User: An isoleucine sits in a loop of my target, a YgdI/YgdR family lipoprotein from Periweissella. How does this minibinder meet it?

Target: MLKKLLLIPLAATSGLLLAGCGSSTLDGSYKGHLNLIGTRSTETLEFNGHHVTALQNGAKTGETGTYVLNGKQVKLNIDNAHMTFNVTNHGNDLVVTDADGIKALAHGTPYLKIAGQ

Starting binder: ESILEFFEELKKGASDEITEEFLEKVIDKIKKFFDKEAKKAKKDNPELAKRIEKFKDKLIDSFEKLYEENKASGGEIKNAKDFLDKIKKDKLN

Folding the sequences together gives this model.
Amino acid sequence: MLKKLLLIPLAATSGLLLAGCGSSTLDGSYKGHLNLIGTRSTETLEFNGHHVTALQNGAKTGETGTYVLNGKQVKLNIDNAHMTFNVTNHGNDLVVTDADGIKALAHGTPYLKIAGQ
Amino acid sequence: ESILEFFEELKKGASDEITEEFLEKVIDKIKKFFDKEAKKAKKDNPELAKRIEKFKDKLIDSFEKLYEENKASGGEIKNAKDFLDKIKKDKLN
């Protein structure tokens, strides 16, 4: 009797596990509008399992990379270029905190989750 | 003015020769451009302003390093436009 009751309440609250207690993965695509001192571009990050791919104008811009989700922080590596993000807005926003090279100037830029993905 | 427009202006103003005078003039222009952009960012985004200044310093260091490497190689890079294009490719990517 007690065993069945414990499983049911735990399953009903599983939607809250993304905040650092469950799967360490993101899923779906996040789109950012970058403005690097007047040089504007649009970049999409596609997360699938433990892999991430960067796209510009629908085209892959490098090799498939990896990432780590640790609590509310994402650290990705694509072609030895690193970026870090804070996860905000219930997992729907990735806000740039740091990056290698010129993308360090994207600090505070949100990448927004694309609906239906 | 964008970073890309700034680099195109550097190329348009460049003489043919890669001299110490060329390097000093380019570094002065880099300082003016990025210090202006950092100042514009400082009010609303002081962290961005700090990152602009840090990127400026790394860009200047890259120019100085490439200048010394090119001297050491006997002038493998022949002109200022090609010199600027190499920095743009290596640092604005």

Reply: All structures and binding outcomes here are computed, and none is measured. That residue, target Ile37, is surrounded by binder Ile3, Phe33, Phe34, Glu37 and Ile52, and it shares a backbone hydrogen bond with Ile3. Target Gly101, Ile102 and Leu105 form another nonpolar patch, covered by Phe55 from the binder's third helix.

User: What happens with F34I and F55D, which replace the rings against target Ile37 and that patch?

Reply: Predicted affinity decreases sharply, and no reliable binding pose emerges. Burying aspartate's charge against nonpolar residues is probably costly, although F34I may contribute too.

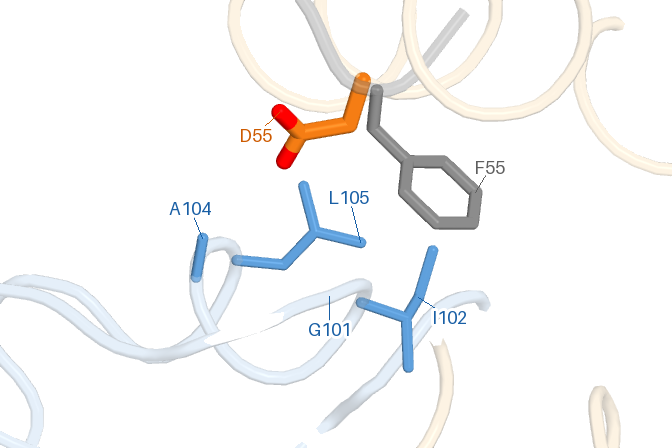
F55D beside target Gly101, Ile102, Ala104 and Leu105, with the old side chain gray, the new one orange and target residues blue. Dashes in these pictures mark polar contacts in a single prediction; only those that persist from model to model count as bonds in the text.

User: And I52A alone? Binder Ile52 reaches both Ile37 and Leu105 on the target.

Reply: The mutation is computed to be highly unfavorable, leaving the binder's placement uncertain. Alanine is likely too short to fill the space between those side chains.

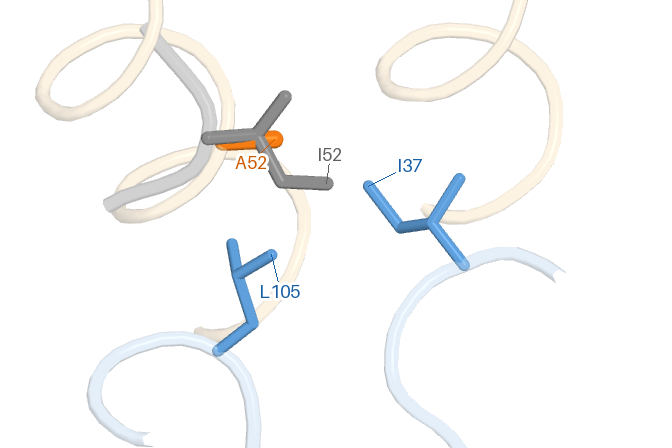
I52A with target Ile37 and Leu105.

User: Consider S2L, I3L, E47T and R51Q. What do the original residues touch?

Reply: Binder Ser2 meets target Gly38, Ile3 meets target Ile37 and Ile102, and Glu47 and Arg51 lie against target His107. Arg51 also forms a salt bridge to target Asp98 and a hydrogen bond to target Thr97's backbone. The candidate badly underperforms the start in silico. Gln51 makes neither polar link, and Leu3 keeps its backbone bond but stops packing against Ile37. Either loss could matter. Leu2 now touches Ile37, while Thr47 stays on His107.

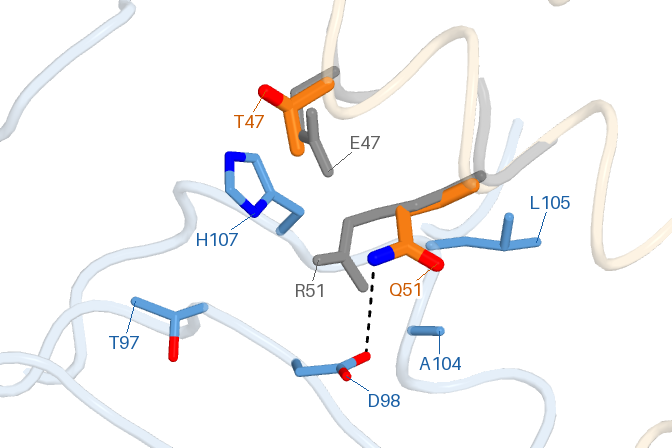
R51Q and E47T near target Thr97, Asp98 and His107.

User: How about E1D, F34Y, E37Y and F55V? Binder Glu1 grazes target Ile37, Phe34 and Glu37 press against it, and Phe55 covers the nonpolar patch.

Reply: Predicted affinity decreases steeply, with no dependable model of the complex. Valine may cover too little of the patch, but the mutations cannot be judged separately.

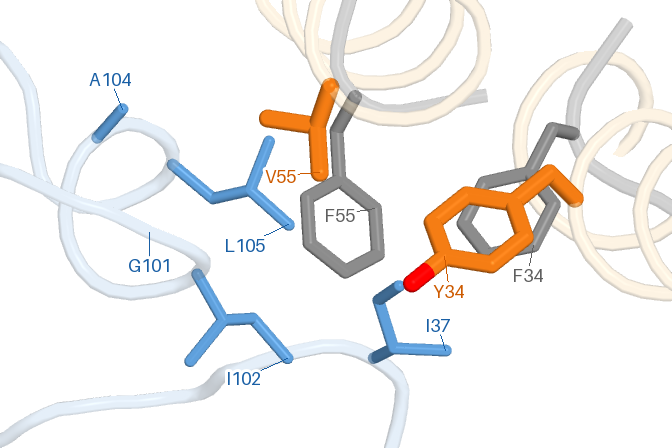
F55V and F34Y with target Ile37, Gly101, Ile102 and Leu105.

User: Binder Leu92, in the fourth helix, rests on target Ile102. What does L92I do?

Reply: Predicted affinity increases, making this the best design so far. Ile92 touches the same residue, so the contacts alone do not explain the gain. Branching closer to the backbone may give a snugger fit.

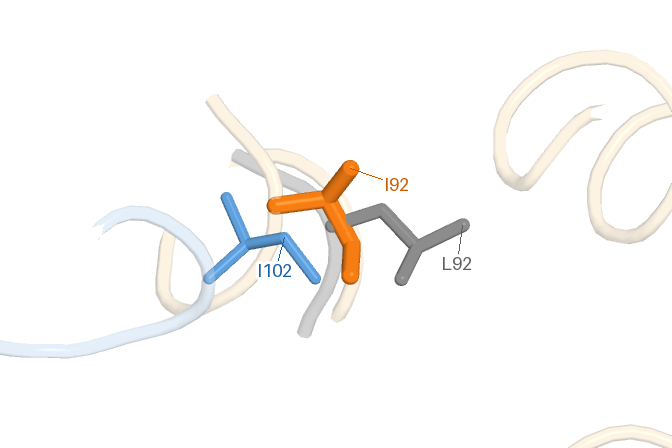
L92I beside target Ile102.

User: From there, what if I92K replaces that partner of target Ile102?

Reply: It is computed to be strongly unfavorable. Lys92 makes no lasting contact and the binder shifts, separating its Leu4, Phe33 and Ile52 from target Thr39, Ile37 and Leu105, respectively. A charged side chain probably suits this hydrophobic spot poorly, so Ile92 stays.

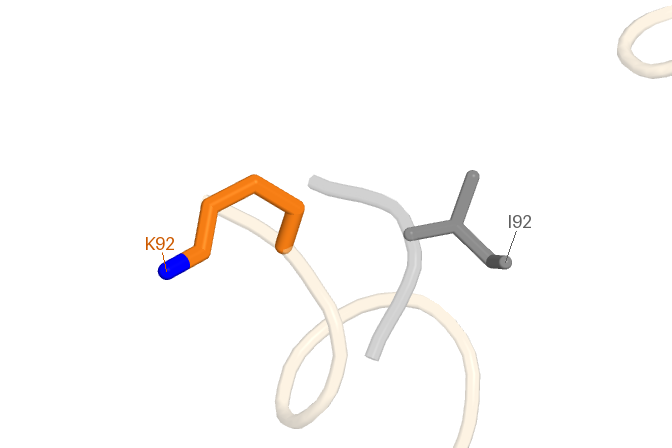
I92K, with the old binder laid onto the new pose and no target residue near enough to draw.

User: What about I60A with K91Q? Binder Ile60 has no stable target contact, while Lys91 shares a backbone hydrogen bond with target Ile102.

Reply: This pair outperforms the best design so far in silico, and both mutations carry forward. Ala60 remains off the interface and Gln91 keeps the backbone bond, so the contacts leave the improvement unexplained.

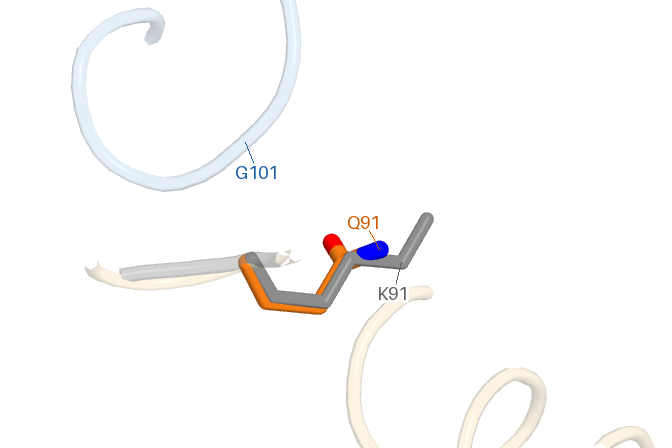
K91Q near target Gly101.

User: Take E1D, L4P, F33L and L48F. Binder Leu4 and Phe33 sit against target Thr39 and Ile37, while binder Glu1 and Leu48 only brush target Ile37 and Leu105.

Reply: There is a large decrease in predicted affinity. Phe48 settles onto Leu105, but binder Ile52 leaves it. Leu33 loses the target, Asp1 and Pro4 just skim it, and binder Ile3 loses its backbone bond. Proline, which constrains the backbone, may distort the start of the first helix.

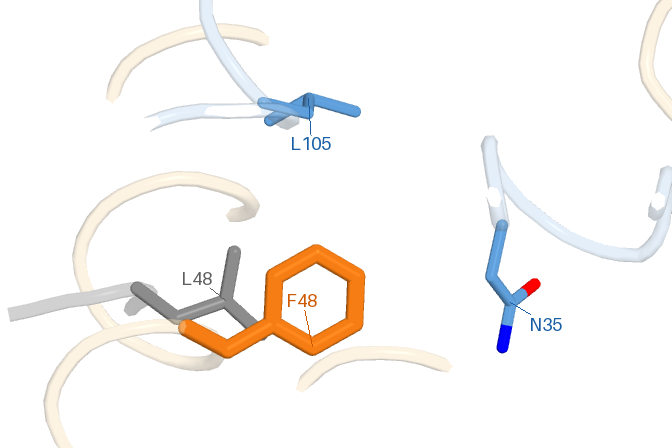
L48F with target Asn35 and Leu105.

User: And L4N with E37K, at binder positions touching target Thr39 and Ile37?

Reply: The candidate underperforms in silico. Asn4 hardly reaches Thr39, although Lys37 stays against target Ile37 and binder Ile52 joins it. The charge reversal could be responsible, but its effect cannot be separated from that of L4N.

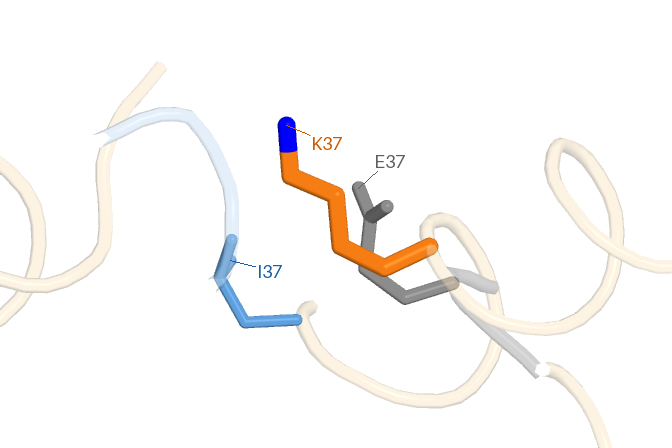
E37K beside target Ile37.

User: Suppose the mutations are E1Q, L4H, E8Q and E17N. Binder Glu1 grazes target Ile37, Leu4 lies on target Thr39, and the other two glutamates make no regular contact.

Reply: Predicted affinity is essentially unchanged, and the mutations are not kept. Gln1 still grazes Ile37, His4 only brushes Thr39, and binder Ile52 gains contact with Ile37. Close packing at binder position 4 therefore seems dispensable here.

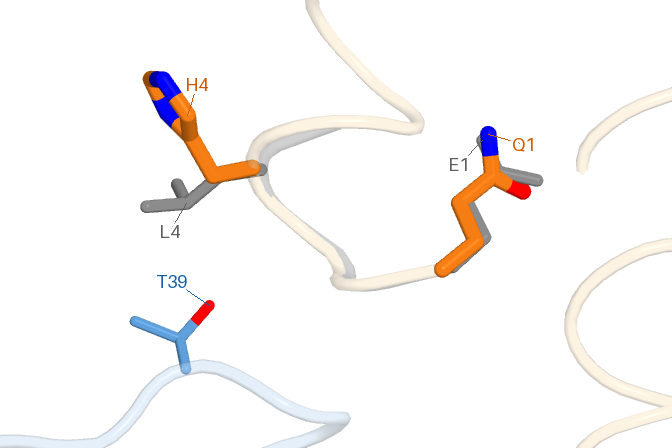
L4H and E1Q with target Thr39.

User: Binder Phe55 currently covers target Gly101 and Ile102. What follows from F55G?

Reply: Predicted affinity decreases greatly. Gly55 scarcely touches target Leu105, and the binder shifts. Its Gln91 and Ile92 let go of Ile102, and its Arg51 loses a hydrogen bond to target His107. Binder Phe34 moves onto Ile102, and Ile3 and Leu4 make new contacts with target Thr39, apparently without compensating. The ring likely holds the pose in place, and glycine may also loosen the helix.

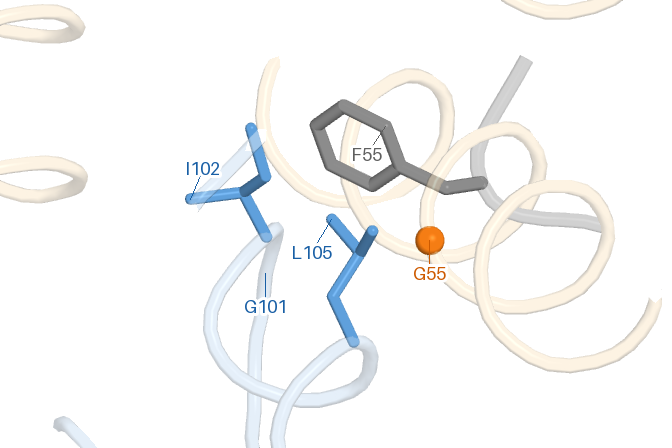
F55G with target Gly101, Ile102 and Leu105.

User: How do F34L, E37Q, K71L and A80Q fare? Binder Phe34 and Glu37 flank target Ile37, while Lys71 and Ala80 lie outside the binder's interface.

Reply: Together they are computed to be favorable, and all four join the best design so far. Leu34 touches target Ile37 only lightly, Gln37 stays against it, and binder Phe55 regains target Leu105. A neutral amide may suit a hydrophobic neighbor better than a carboxylate does, but no single mutation can take the credit.

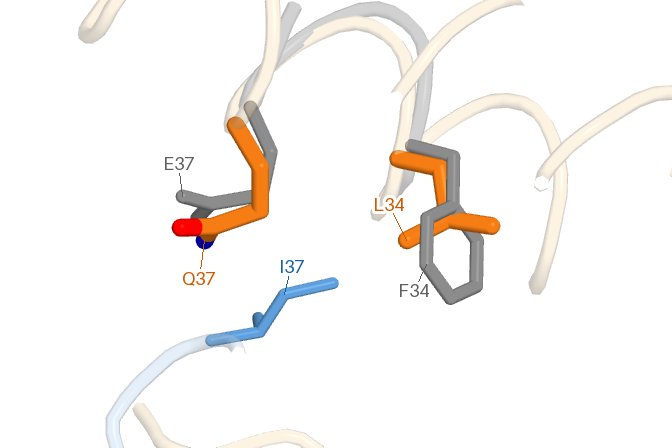
E37Q and F34L around target Ile37.

User: What of E1Y, L34R, R51M and F55V? Binder Glu1 and Leu34 skim target Ile37, Arg51 hydrogen-bonds to target His107, and Phe55 spans the nonpolar patch.

Reply: Predicted affinity decreases, and the binder docks differently. Tyr1 makes backbone hydrogen bonds with target Asp100 and Gly101, while Arg34 has no stable partner. Met51 and Val55 move to target Leu36 and Thr39, with Val55 also touching target Ile102. Replacing the arginine and the ring may remove what favors the earlier orientation.

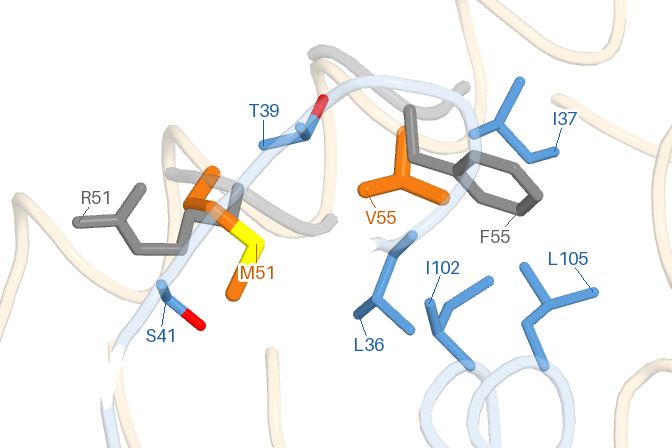
F55V and R51M near target Leu36, Thr39 and Ile102, with the old binder laid onto the new pose.

User: And E1Q, L4F, F55Y and Q91M? In order, the old residues graze target Ile37, touch target Thr39, cover the patch and bond to target Ile102's backbone.

Reply: This candidate underperforms by a wide margin in silico and cannot be placed with confidence. Tyrosine's hydroxyl could be hard to bury on a nonpolar surface, though its effect is not isolated.

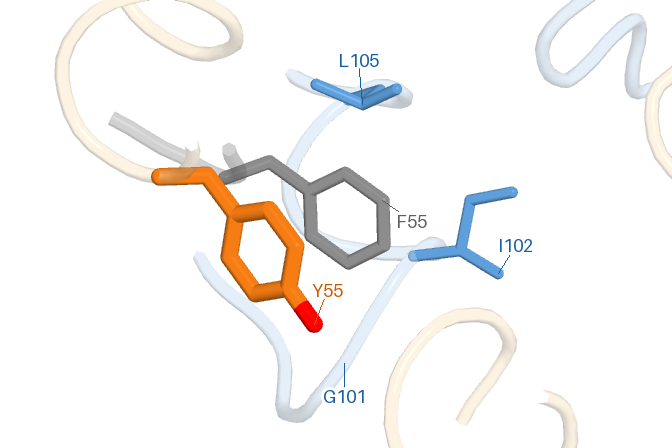
F55Y with target Gly101, Ile102 and Leu105, the variant laid onto the earlier design's pose.

User: Consider E1S, S2A, Q37F and I92T. Binder Glu1 brushes target Ile37, and Ser2, Gln37 and Ile92 meet target Gly38, Ile37 and Ile102, respectively.

Reply: The set is computed to be very unfavorable. Ser1 and Ala2 hydrogen-bond to target Thr39, and binder Phe37 and Ile52 touch target Ile37. However, binder Ile3 loses its backbone bond, Leu4 leaves Thr39, and Thr92 hardly reaches Ile102. The new bonds seem a poor exchange for the original backbone pairing and hydrophobic cover.

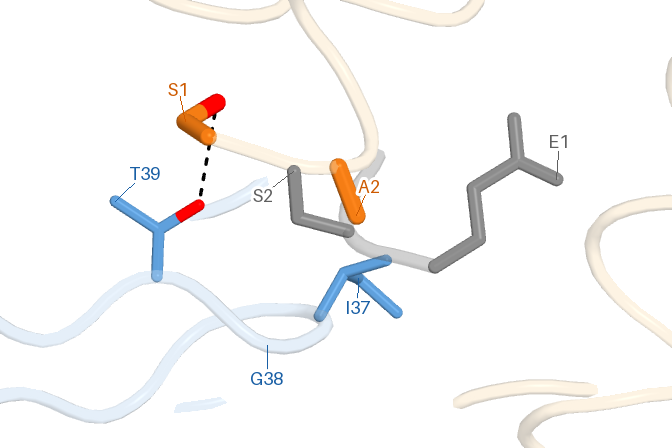
S2A and E1S beside target Ile37, Gly38 and Thr39.

User: What about F33Y with L48E? Binder Phe33 presses on target Ile37, and Leu48 lightly touches target Leu105.

Reply: Predicted affinity decreases markedly, and no trustworthy pose is found. Both mutations bring polar groups toward hydrophobic residues, where shedding water is probably costly.

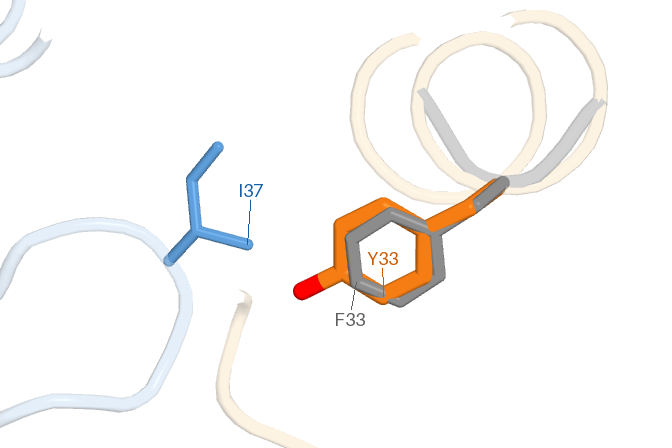
F33Y beside target Ile37, the variant laid onto the earlier design's pose.

User: How does F55M compare, where the ring covers target Gly101, Ile102 and Leu105?

Reply: It heavily underperforms the best design so far in silico. Met55 retains Gly101 and Leu105 but misses Ile102. Hydrophobicity alone appears insufficient, as a flexible chain lacks phenylalanine's broad, rigid face.

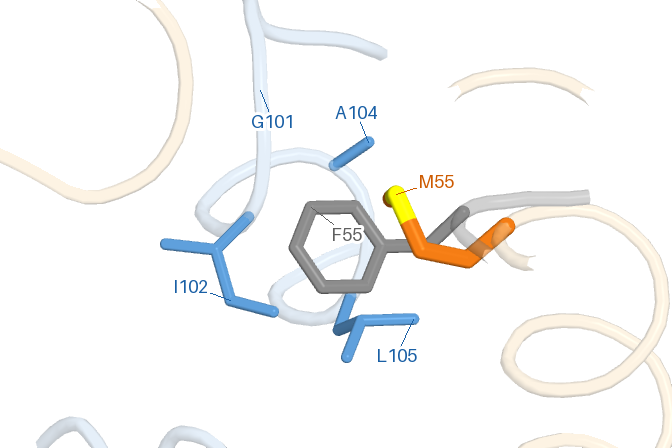
F55M with target Gly101, Ile102, Ala104 and Leu105.

User: And I3F? Binder Ile3 touches target Ile37 and Ile102 and bonds to the former's backbone.

Reply: Predicted affinity holds about level, so Ile3 stays. Phe3 preserves those interactions, while binder Phe33 and Ile92 lose their contacts with Ile37 and Ile102. The larger ring may make up for the packing it displaces.

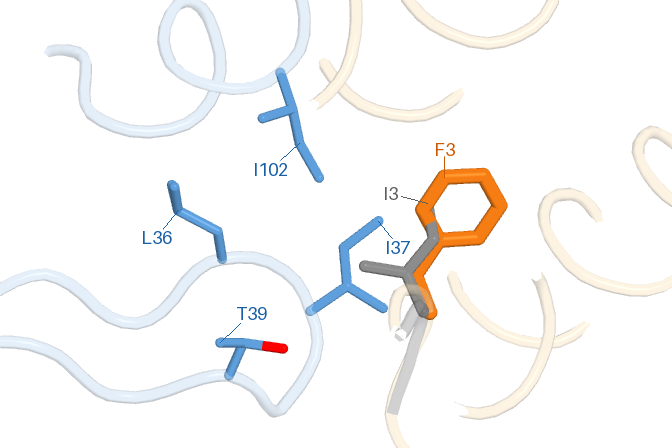
I3F among target Leu36, Ile37, Thr39 and Ile102.

User: What do I3T, R51Q, F55Q and Q91M do together? Binder Ile3 lies against target Ile37 and Ile102, Arg51 hydrogen-bonds to target His107, Phe55 covers the nonpolar patch, and Gln91 pairs with target Ile102's backbone.

Reply: The combination is computed to be strongly unfavorable and is not kept. No convincing pose emerges, so the new contacts are unknown. Polar side chains at binder positions 3 and 55 probably cover the target's hydrophobic residues poorly, though any of the four mutations could contribute.

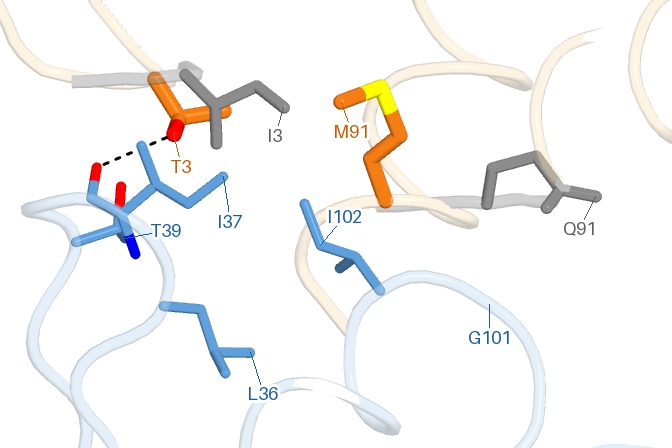
I3T and Q91M with target Leu36, Ile37, Thr39, Gly101 and Ile102.

User: Which design is best overall, and what does this target want?

Reply: The best carries F34L, E37Q, I60A, K71L, A80Q, K91Q and L92I. It far outperforms the start in silico, and its interface is modelled with confidence.

Final binder: ESILEFFEELKKGASDEITEEFLEKVIDKIKKFLDKQAKKAKKDNPELAKRIEKFKDKLADSFEKLYEENLASGGEIKNQKDFLDKIKKDQIN

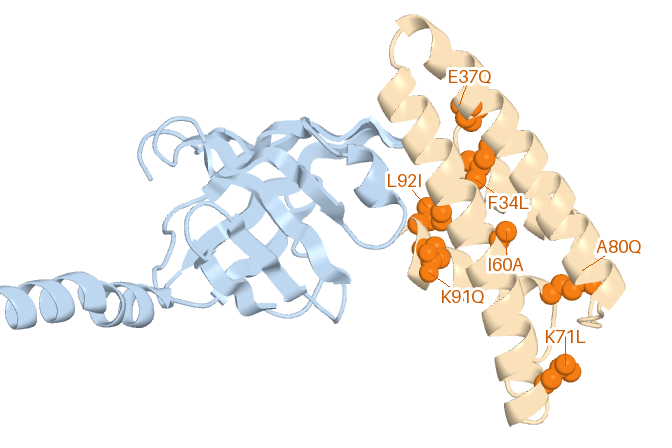
The final complex, with the target pale blue, the binder pale orange and side chains that differ from the start as orange spheres.

The predictions favor closely fitted hydrophobic cover for target Ile37, Ile102 and Leu105. On the binder, single mutations support phenylalanine at 55 and isoleucine at 52 and 92, while position 3 accepts isoleucine or phenylalanine. Combined mutations suggest, less firmly, keeping Phe33 and a neutral Gln37 against target Ile37, and Arg51 against target His107. The best model also has backbone hydrogen bonds from binder positions 3 and 91 to target Ile37 and Ile102, with binder Ser2 and the more tolerant position 4 lying along target Gly38 and Thr39.

The predictions argue against shrinking binder positions 52 or 55, swapping the Phe55 ring for a flexible chain, or placing lysine at 92. Proline beside binder Ile3 and polar groups at 33 or 55 are probably also best avoided.